# Designing a minibinder for L-rhamnose mutarotase

The target is a bacterial L-rhamnose mutarotase: MDSLRSGTRRGWALISLRKRPGRTCLRAMKTFSNKNNYERTTIMIRRAFTMRLKPGALAEYTRNHNEIWPELVEEIERSGIATITTFEQDPVLFLFSEITDEAAWDRLWHSEIHDRWAEVMGPFMEFREDGLVDFGELREIFRCETRAGEKG

The starting binder is: MEEILARVRAMSREERRRRARELLRRHVDRHYPGFSEEERERLAEELYRQQSPFGPYLIAHLMAAQ

Here is the predicted structure of the unmutated complex.
Amino acid sequence: MDSLRSGTRRGWALISLRKRPGRTCLRAMKTFSNKNNYERTTIMIRRAFTMRLKPGALAEYTRNHNEIWPELVEEIERSGIATITTFEQDPVLFLFSEITDEAAWDRLWHSEIHDRWAEVMGPFMEFREDGLVDFGELREIFRCETRAGEKG
Amino acid sequence: MEEILARVRAMSREERRRRARELLRRHVDRHYPGFSEEERERLAEELYRQQSPFGPYLIAHLMAAQ
């Protein structure tokens, strides 16, 4: 019997469910900006990536993420990654994230647990013509925040 | 590929980083012979950062291609 059957389901879902930057940080961000004459949101940095899967890999890729290791989720949180959302247009994936600082992803990618994850997930990834993994960073070109998420 | 992955697993993290940079530099030298030495060095460092999410798997793949 493993710990998953004993009710440890909370580990894999907690980051996205408990972290809502807009609810927690809205007033603090505005106060922080005024106090330091800062215009940037220091706890709401966004980074996005794209990657291509090998043909036929989407189902297993998805299953592995639905069964994401609790230890990896803990490392994601410790790294300062608040949210990760992945969309697919098979075979292309689009990953969006909200992070606490520019180094958050580098901390995760250089961790021991992520090395083990990369060994499992690497075989699903497609290669470019130059022989490297088909992975790239996307540049944010537009963002609009409205009051639709606020209570009146 | 499994045998090569086992060799990569035996490396320390510091050794993996050094090896990844070495392998990526050789990859760039092979694929971009028309670039200057400085341009190839910059490209290899950029690729190291871009490809770092796939670390052990990339190292094994590049070793197999040698």

All structures here are computed, and every verdict on binding comes from those models rather than from measurement.

## The end of helix 3

What does Q51->N/P53->G do? Binder Q51 touches target L132 and V133, hydrogen-bonding to the V133 backbone, while binder P53 rests against target W109 and F135.

Prediction: The pair is predicted to be harmless, and the starting design remains the parent. N51 keeps the hydrogen bond but leaves L132, and G53 only grazes the target. The binder resettles, with Y48 now hydrogen-bonding to target H110, so gains may offset losses.

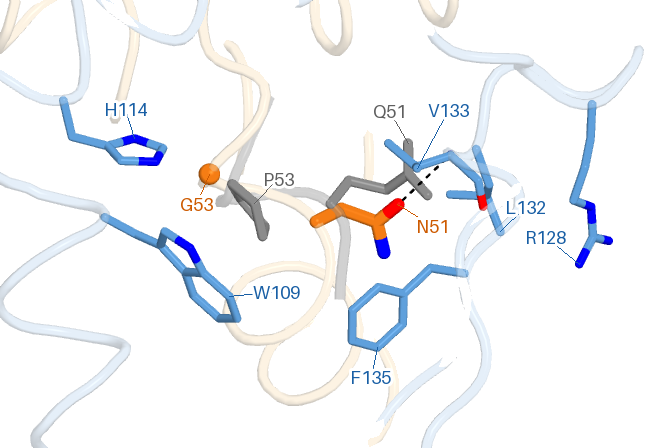
Q51->N/P53->G near target W109, L132, V133 and F135, with old side chains gray, new ones orange and target residues blue. In every panel, a dashed line is a polar contact in that particular model; only those that persist from model to model count as bonds in the text.

Binder F54 lies against target M125, V133 and F135. How does F54->Q fare?

Prediction: Binding is predicted to be about unchanged, so the parent stays. The binder shifts, and Q54 meets target F127 and V133. A long, uncharged side chain can apparently still cover part of this hydrophobic patch.

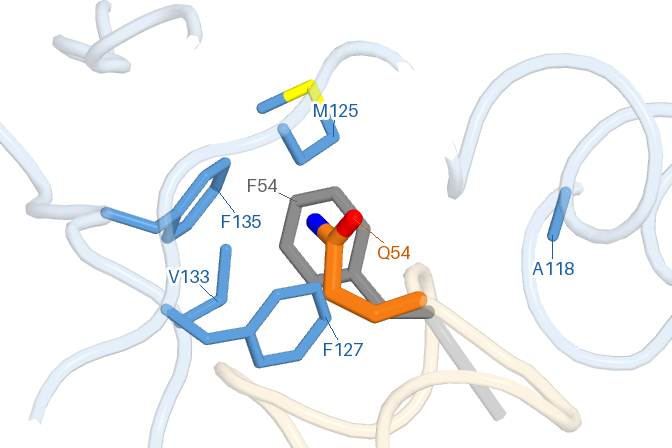
F54->Q among target M125, F127, V133 and F135.

## Helices 2 to 4 and the target loop

Binder H61, in helix 4, touches target F127 and hydrogen-bonds to the target's G131 backbone. What follows from H61->S?

Prediction: The mutation is predicted to impair binding and is dropped. Serine keeps both interactions, though binder Q50 loses its hydrogen bond to target R128. That bond also vanishes in the tolerated variants above, so the contacts leave this result unexplained.

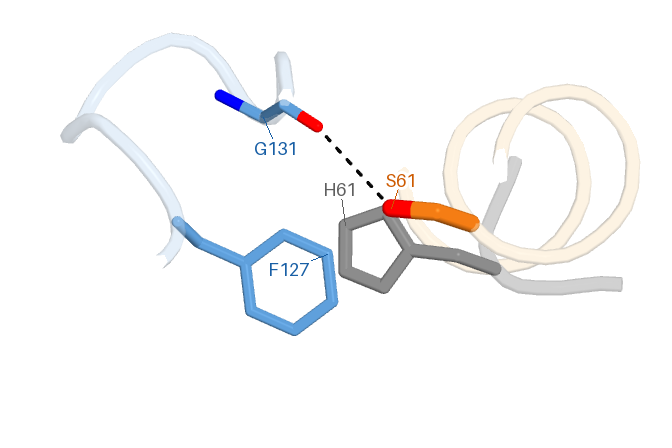
H61->S beside target F127 and G131.

What about H31->E/H61->F? Binder H31, in helix 2, skims target D130, and H61 holds the loop as before.

Prediction: This variant is predicted to bind worse than the parent. Neither new residue keeps a steady hold on the target, and binder H27 leaves target L132. Phenylalanine's side chain cannot hydrogen-bond, and glutamate might be repelled by D130, but their effects cannot be separated.

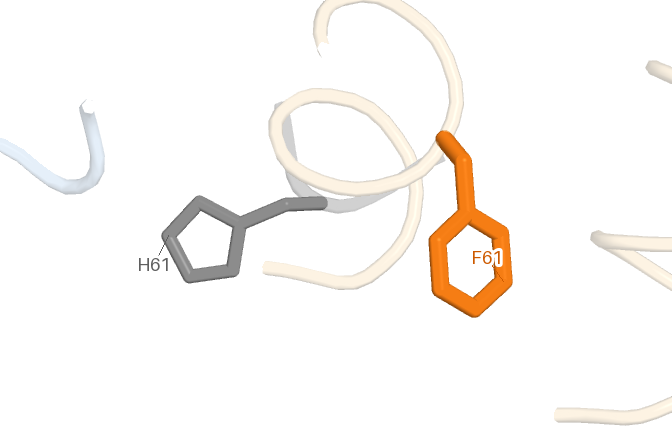
H61->F with the old binder overlaid on the new pose and no target residue near enough to draw.

How does F54->D fare at the site lined by target M125, V133 and F135?

Prediction: It is disfavored by the calculation. The binder moves, D54 ends up beside the like-charged target D115, and binder P53 leaves target W109 and F135. Since glutamine is tolerated, the likely trouble is aspartate's charge or short reach.

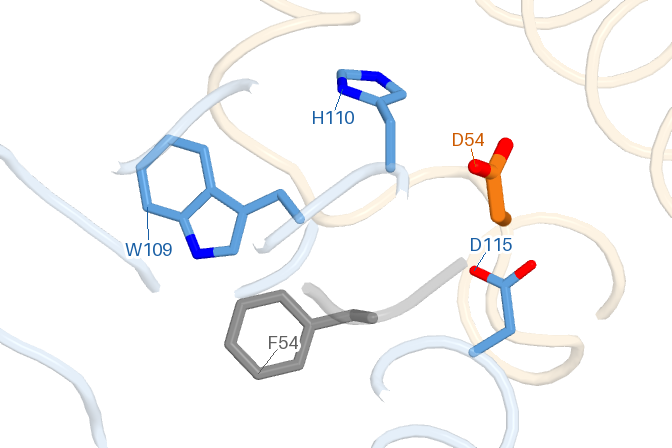
F54->D near target W109, H110 and D115, with the old binder overlaid on the new pose.

Binder R17, in helix 2, leans on target H110. Does R17->Q matter?

Prediction: The mutation is predicted to be harmless but is not kept. Q17 only brushes H110, suggesting that this contact contributes little.

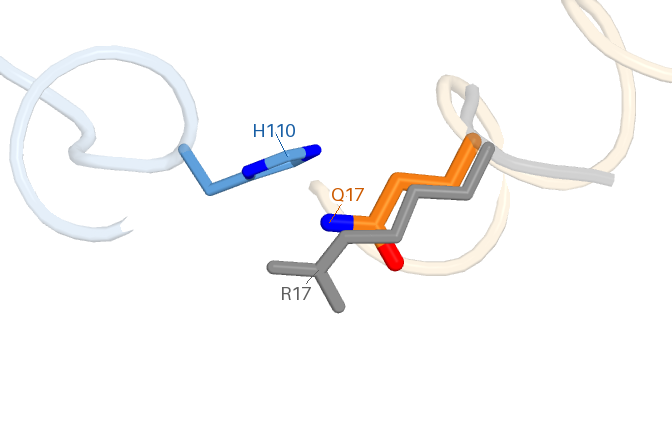
R17->Q beside target H110.

Further along helix 2, binder H27 touches target L132 and hydrogen-bonds to the target's D130 backbone. What does H27->Y do?

Prediction: It is predicted to improve binding, and this variant becomes the parent. Y27 hydrogen-bonds to D130 and lies against both D130 and L132. The larger ring, tipped with a hydroxyl, probably suits this mix of acidic and hydrophobic surface. The binder also shifts, bringing Q50 against target F135 and Y57 against target E119.

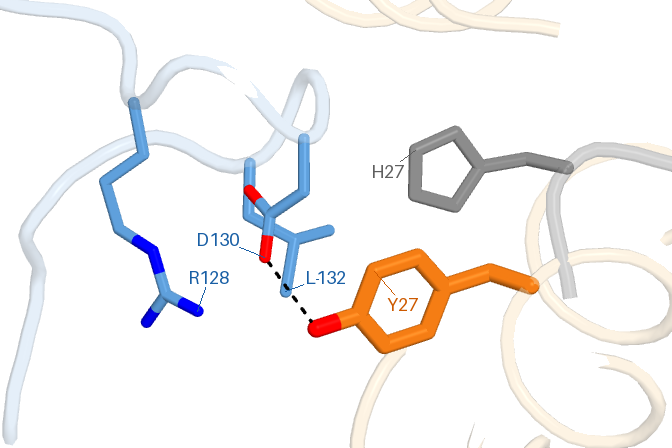
H27->Y beside target R128, D130 and L132.

Binder L62, in helix 4, now sits against target G131. What is the effect of L62->P?

Prediction: The variant is predicted to bind far worse and is discarded. Its placement on the target is too uncertain to read contacts from. Proline lacks the backbone NH that a helix needs, so it probably distorts helix 4.

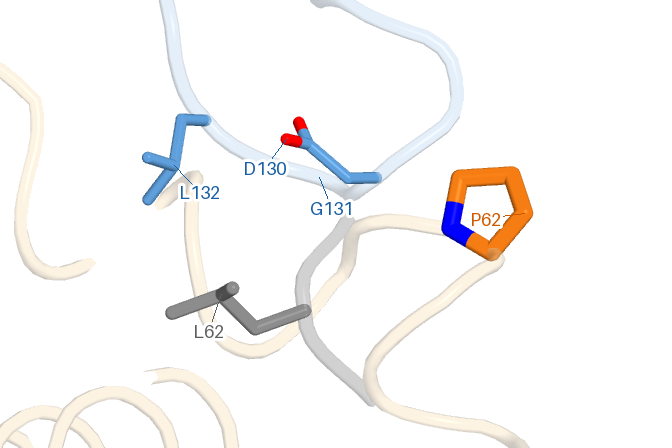
L62->P overlaid on the parent's pose, near target D130, G131 and L132.

## Helix 3 and the turn into helix 4

In the parent, binder P53 touches target W109, and binder P56 touches target E119. How does P53->G/P56->V fare?

Prediction: The pair is favored by the calculation and is carried forward. V56 stays against E119, G53 lightly meets target W109, H114 and A118, and binder Y48 gains a hydrogen bond to target H110. That bond also appears in the earlier G53 variant, which shows no net gain. Removing the rigid prolines may let the turn settle, but neither mutation is tested alone.

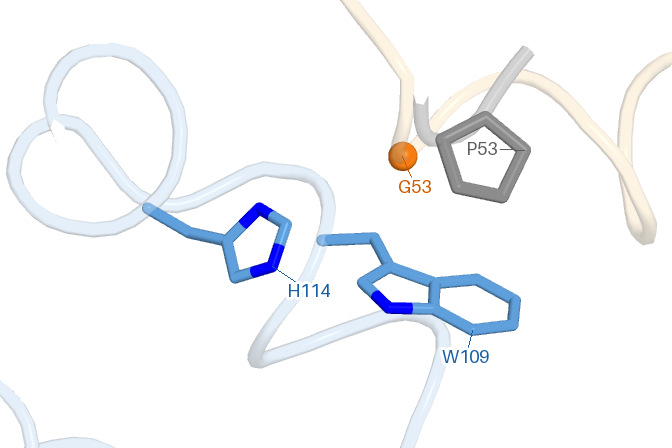
P53->G near target W109 and H114.

Binder E39, in helix 3, has no lasting contact with the target. What does E39->L change?

Prediction: The calculation is indifferent, and the parent stays. L39 finds no steady partner either, so its hydrophobic surface probably goes unused.

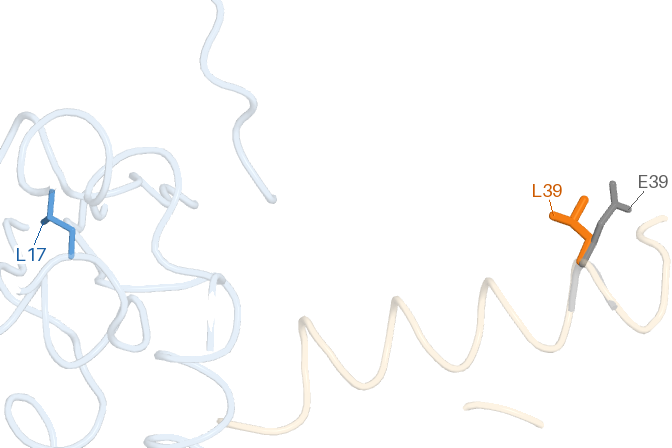
E39->L with target L17 nearby.

Binder L43, one turn along, also lacks a steady target contact. What about L43->E?

Prediction: It is predicted to be harmless and is not retained. E43 just reaches target R9, and binder Y27 gains a hydrogen bond to target R128. The opposite charges probably meet too loosely to matter.

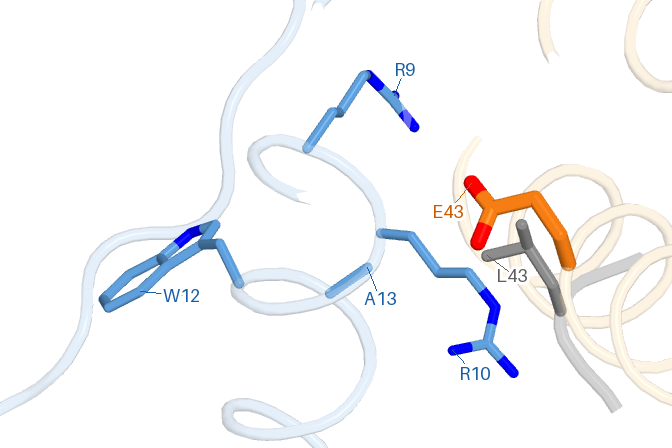
L43->E near target R9, R10, W12 and A13.

Binder F54 now contacts target M51, V133 and F135. How does F54->D fare in this parent?

Prediction: Here it is predicted to be very harmful. The binder moves, and D54 keeps only V133. Aspartate gives up water to sit on a hydrophobic patch and covers little of it, which probably explains the loss.

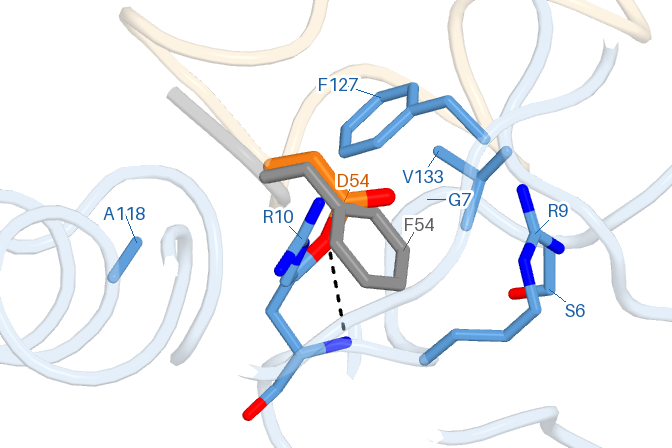
F54->D with target A118, F127 and V133 and the target's N-terminal S6, G7, R9 and R10.

## The helical core and the interface rim

Binder V28 follows Y27 in helix 2 and makes no steady target contact. What does V28->A do?

Prediction: The mutation is predicted to be helpful, giving a new parent. A28 makes no steady contact either, so the interface offers no explanation. Alanine favors helices more than valine does and might steady the segment carrying Y27.

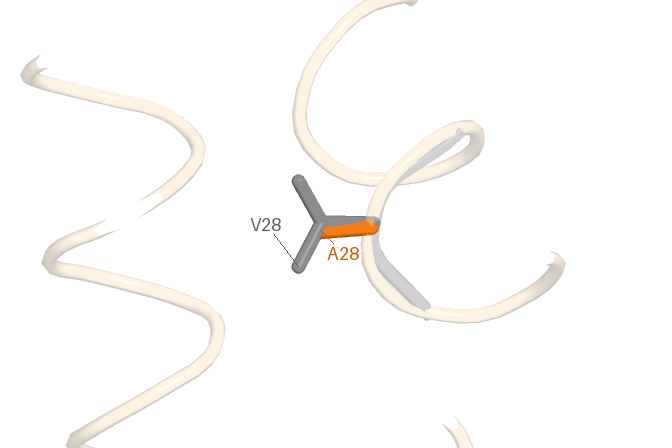
V28->A, with no target residue near enough to draw.

Binder R40, in helix 3, has no regular partner on the target. Does R40->K make a difference?

Prediction: The variant is predicted to bind about as well, and the parent stays. Lysine keeps the positive charge and likewise leaves the target alone.

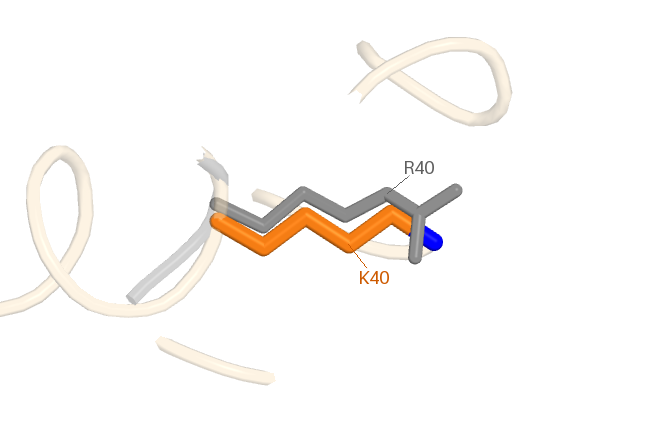
R40->K with the old binder overlaid on the new pose and no target residue near enough to draw.

Binder Y27 holds target D130 and L132, while binder A65, in helix 4, also touches D130. What follows from Y27->S/A65->S?

Prediction: Together they are predicted to impair binding severely. S27 scarcely reaches D130, although S65 adds a hydrogen bond to its backbone and binder L58 meets L132. Losing the ring is a plausible cause, given the gain from H27->Y, but neither serine is tested alone.

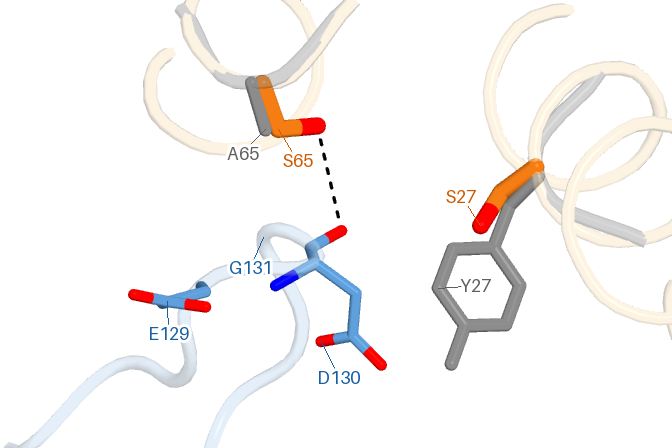
Y27->S/A65->S near target E129, D130 and G131, with the old binder overlaid on the new pose.

Binder R9, in helix 1, forms a salt bridge with target E119, and binder L62 touches target G131. How does R9->H/L62->Y fare?

Prediction: The pair is strongly disfavored by the calculation. H9 keeps a hydrogen bond to E119 without the salt bridge, and Y62 only skims target D130. As the binder shifts, its L47 leaves target L132 and its F54 leaves target M51 and F135. The lost charge, the bulkier ring or both could be responsible.

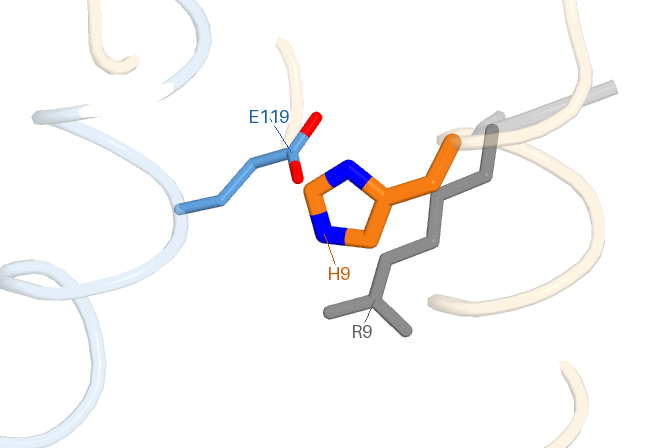
R9->H beside target E119.

Binder R49, in helix 3, sits close to the like-charged target R47. What does R49->Q do?

Prediction: It is predicted to impair binding, so the parent stays. Q49 lightly touches target D106 and W109, and binder R17 leaves target H110. Removing a repulsion would normally help, and the R17 contact seems minor, so the contacts do not account for this.

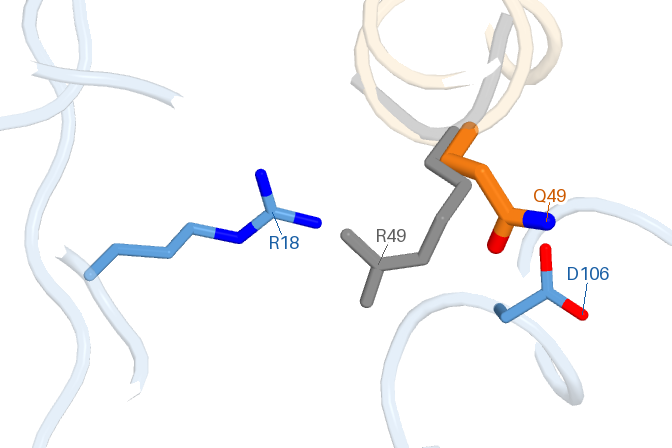
R49->Q near target R18 and D106.

## What this target wants

The best design carries H27->Y/V28->A/P53->G/P56->V and is predicted to bind far better than the start, with a confidently modelled interface: MEEILARVRAMSREERRRRARELLRRYADRHYPGFSEEERERLAEELYRQQSGFGVYLIAHLMAAQ

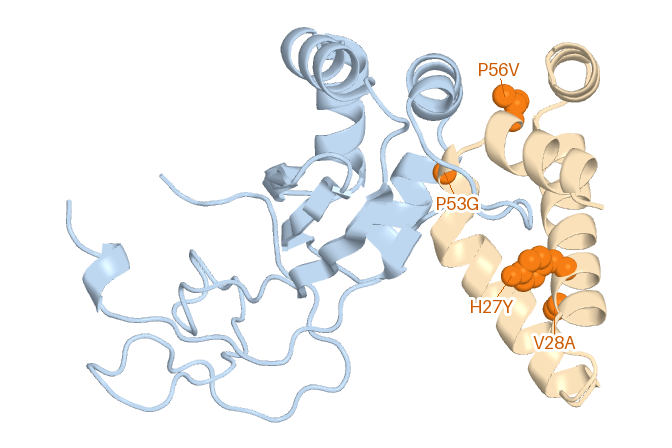
The final complex, with the target pale blue, the binder pale orange and side chains that differ from the start as orange spheres.

The predictions favor a binder that covers a hydrophobic patch and grips the loop beside it. Binder F54 sits on target M51, M125, V133 and F135. That position appears to need a sizeable, uncharged side chain, with glutamine tolerated in the starting design. Binder Q51 hydrogen-bonds to the target's V133 backbone, and binder Y57 spans target E119, G122, P123 and F127.

At the loop, the calculation prefers tyrosine at binder position 27, against target D130 and L132. It also favors keeping binder H61 and L62 near target F127 and G131. Along the target's helices, the model pairs binder R9 and R13 with the acidic E119 and D115, and binder Y48 with H110. Alanine at binder position 28, glycine at 53 together with valine at 56, and arginine at 49 are also favored, for less certain reasons.

The predictions argue against aspartate at binder position 54, proline at 62 and serine at 61, and against the pairs H31->E/H61->F, Y27->S/A65->S and R9->H/L62->Y. Binder positions 17, 39, 40 and 43 tolerate the substitutions tried, with no predicted gain.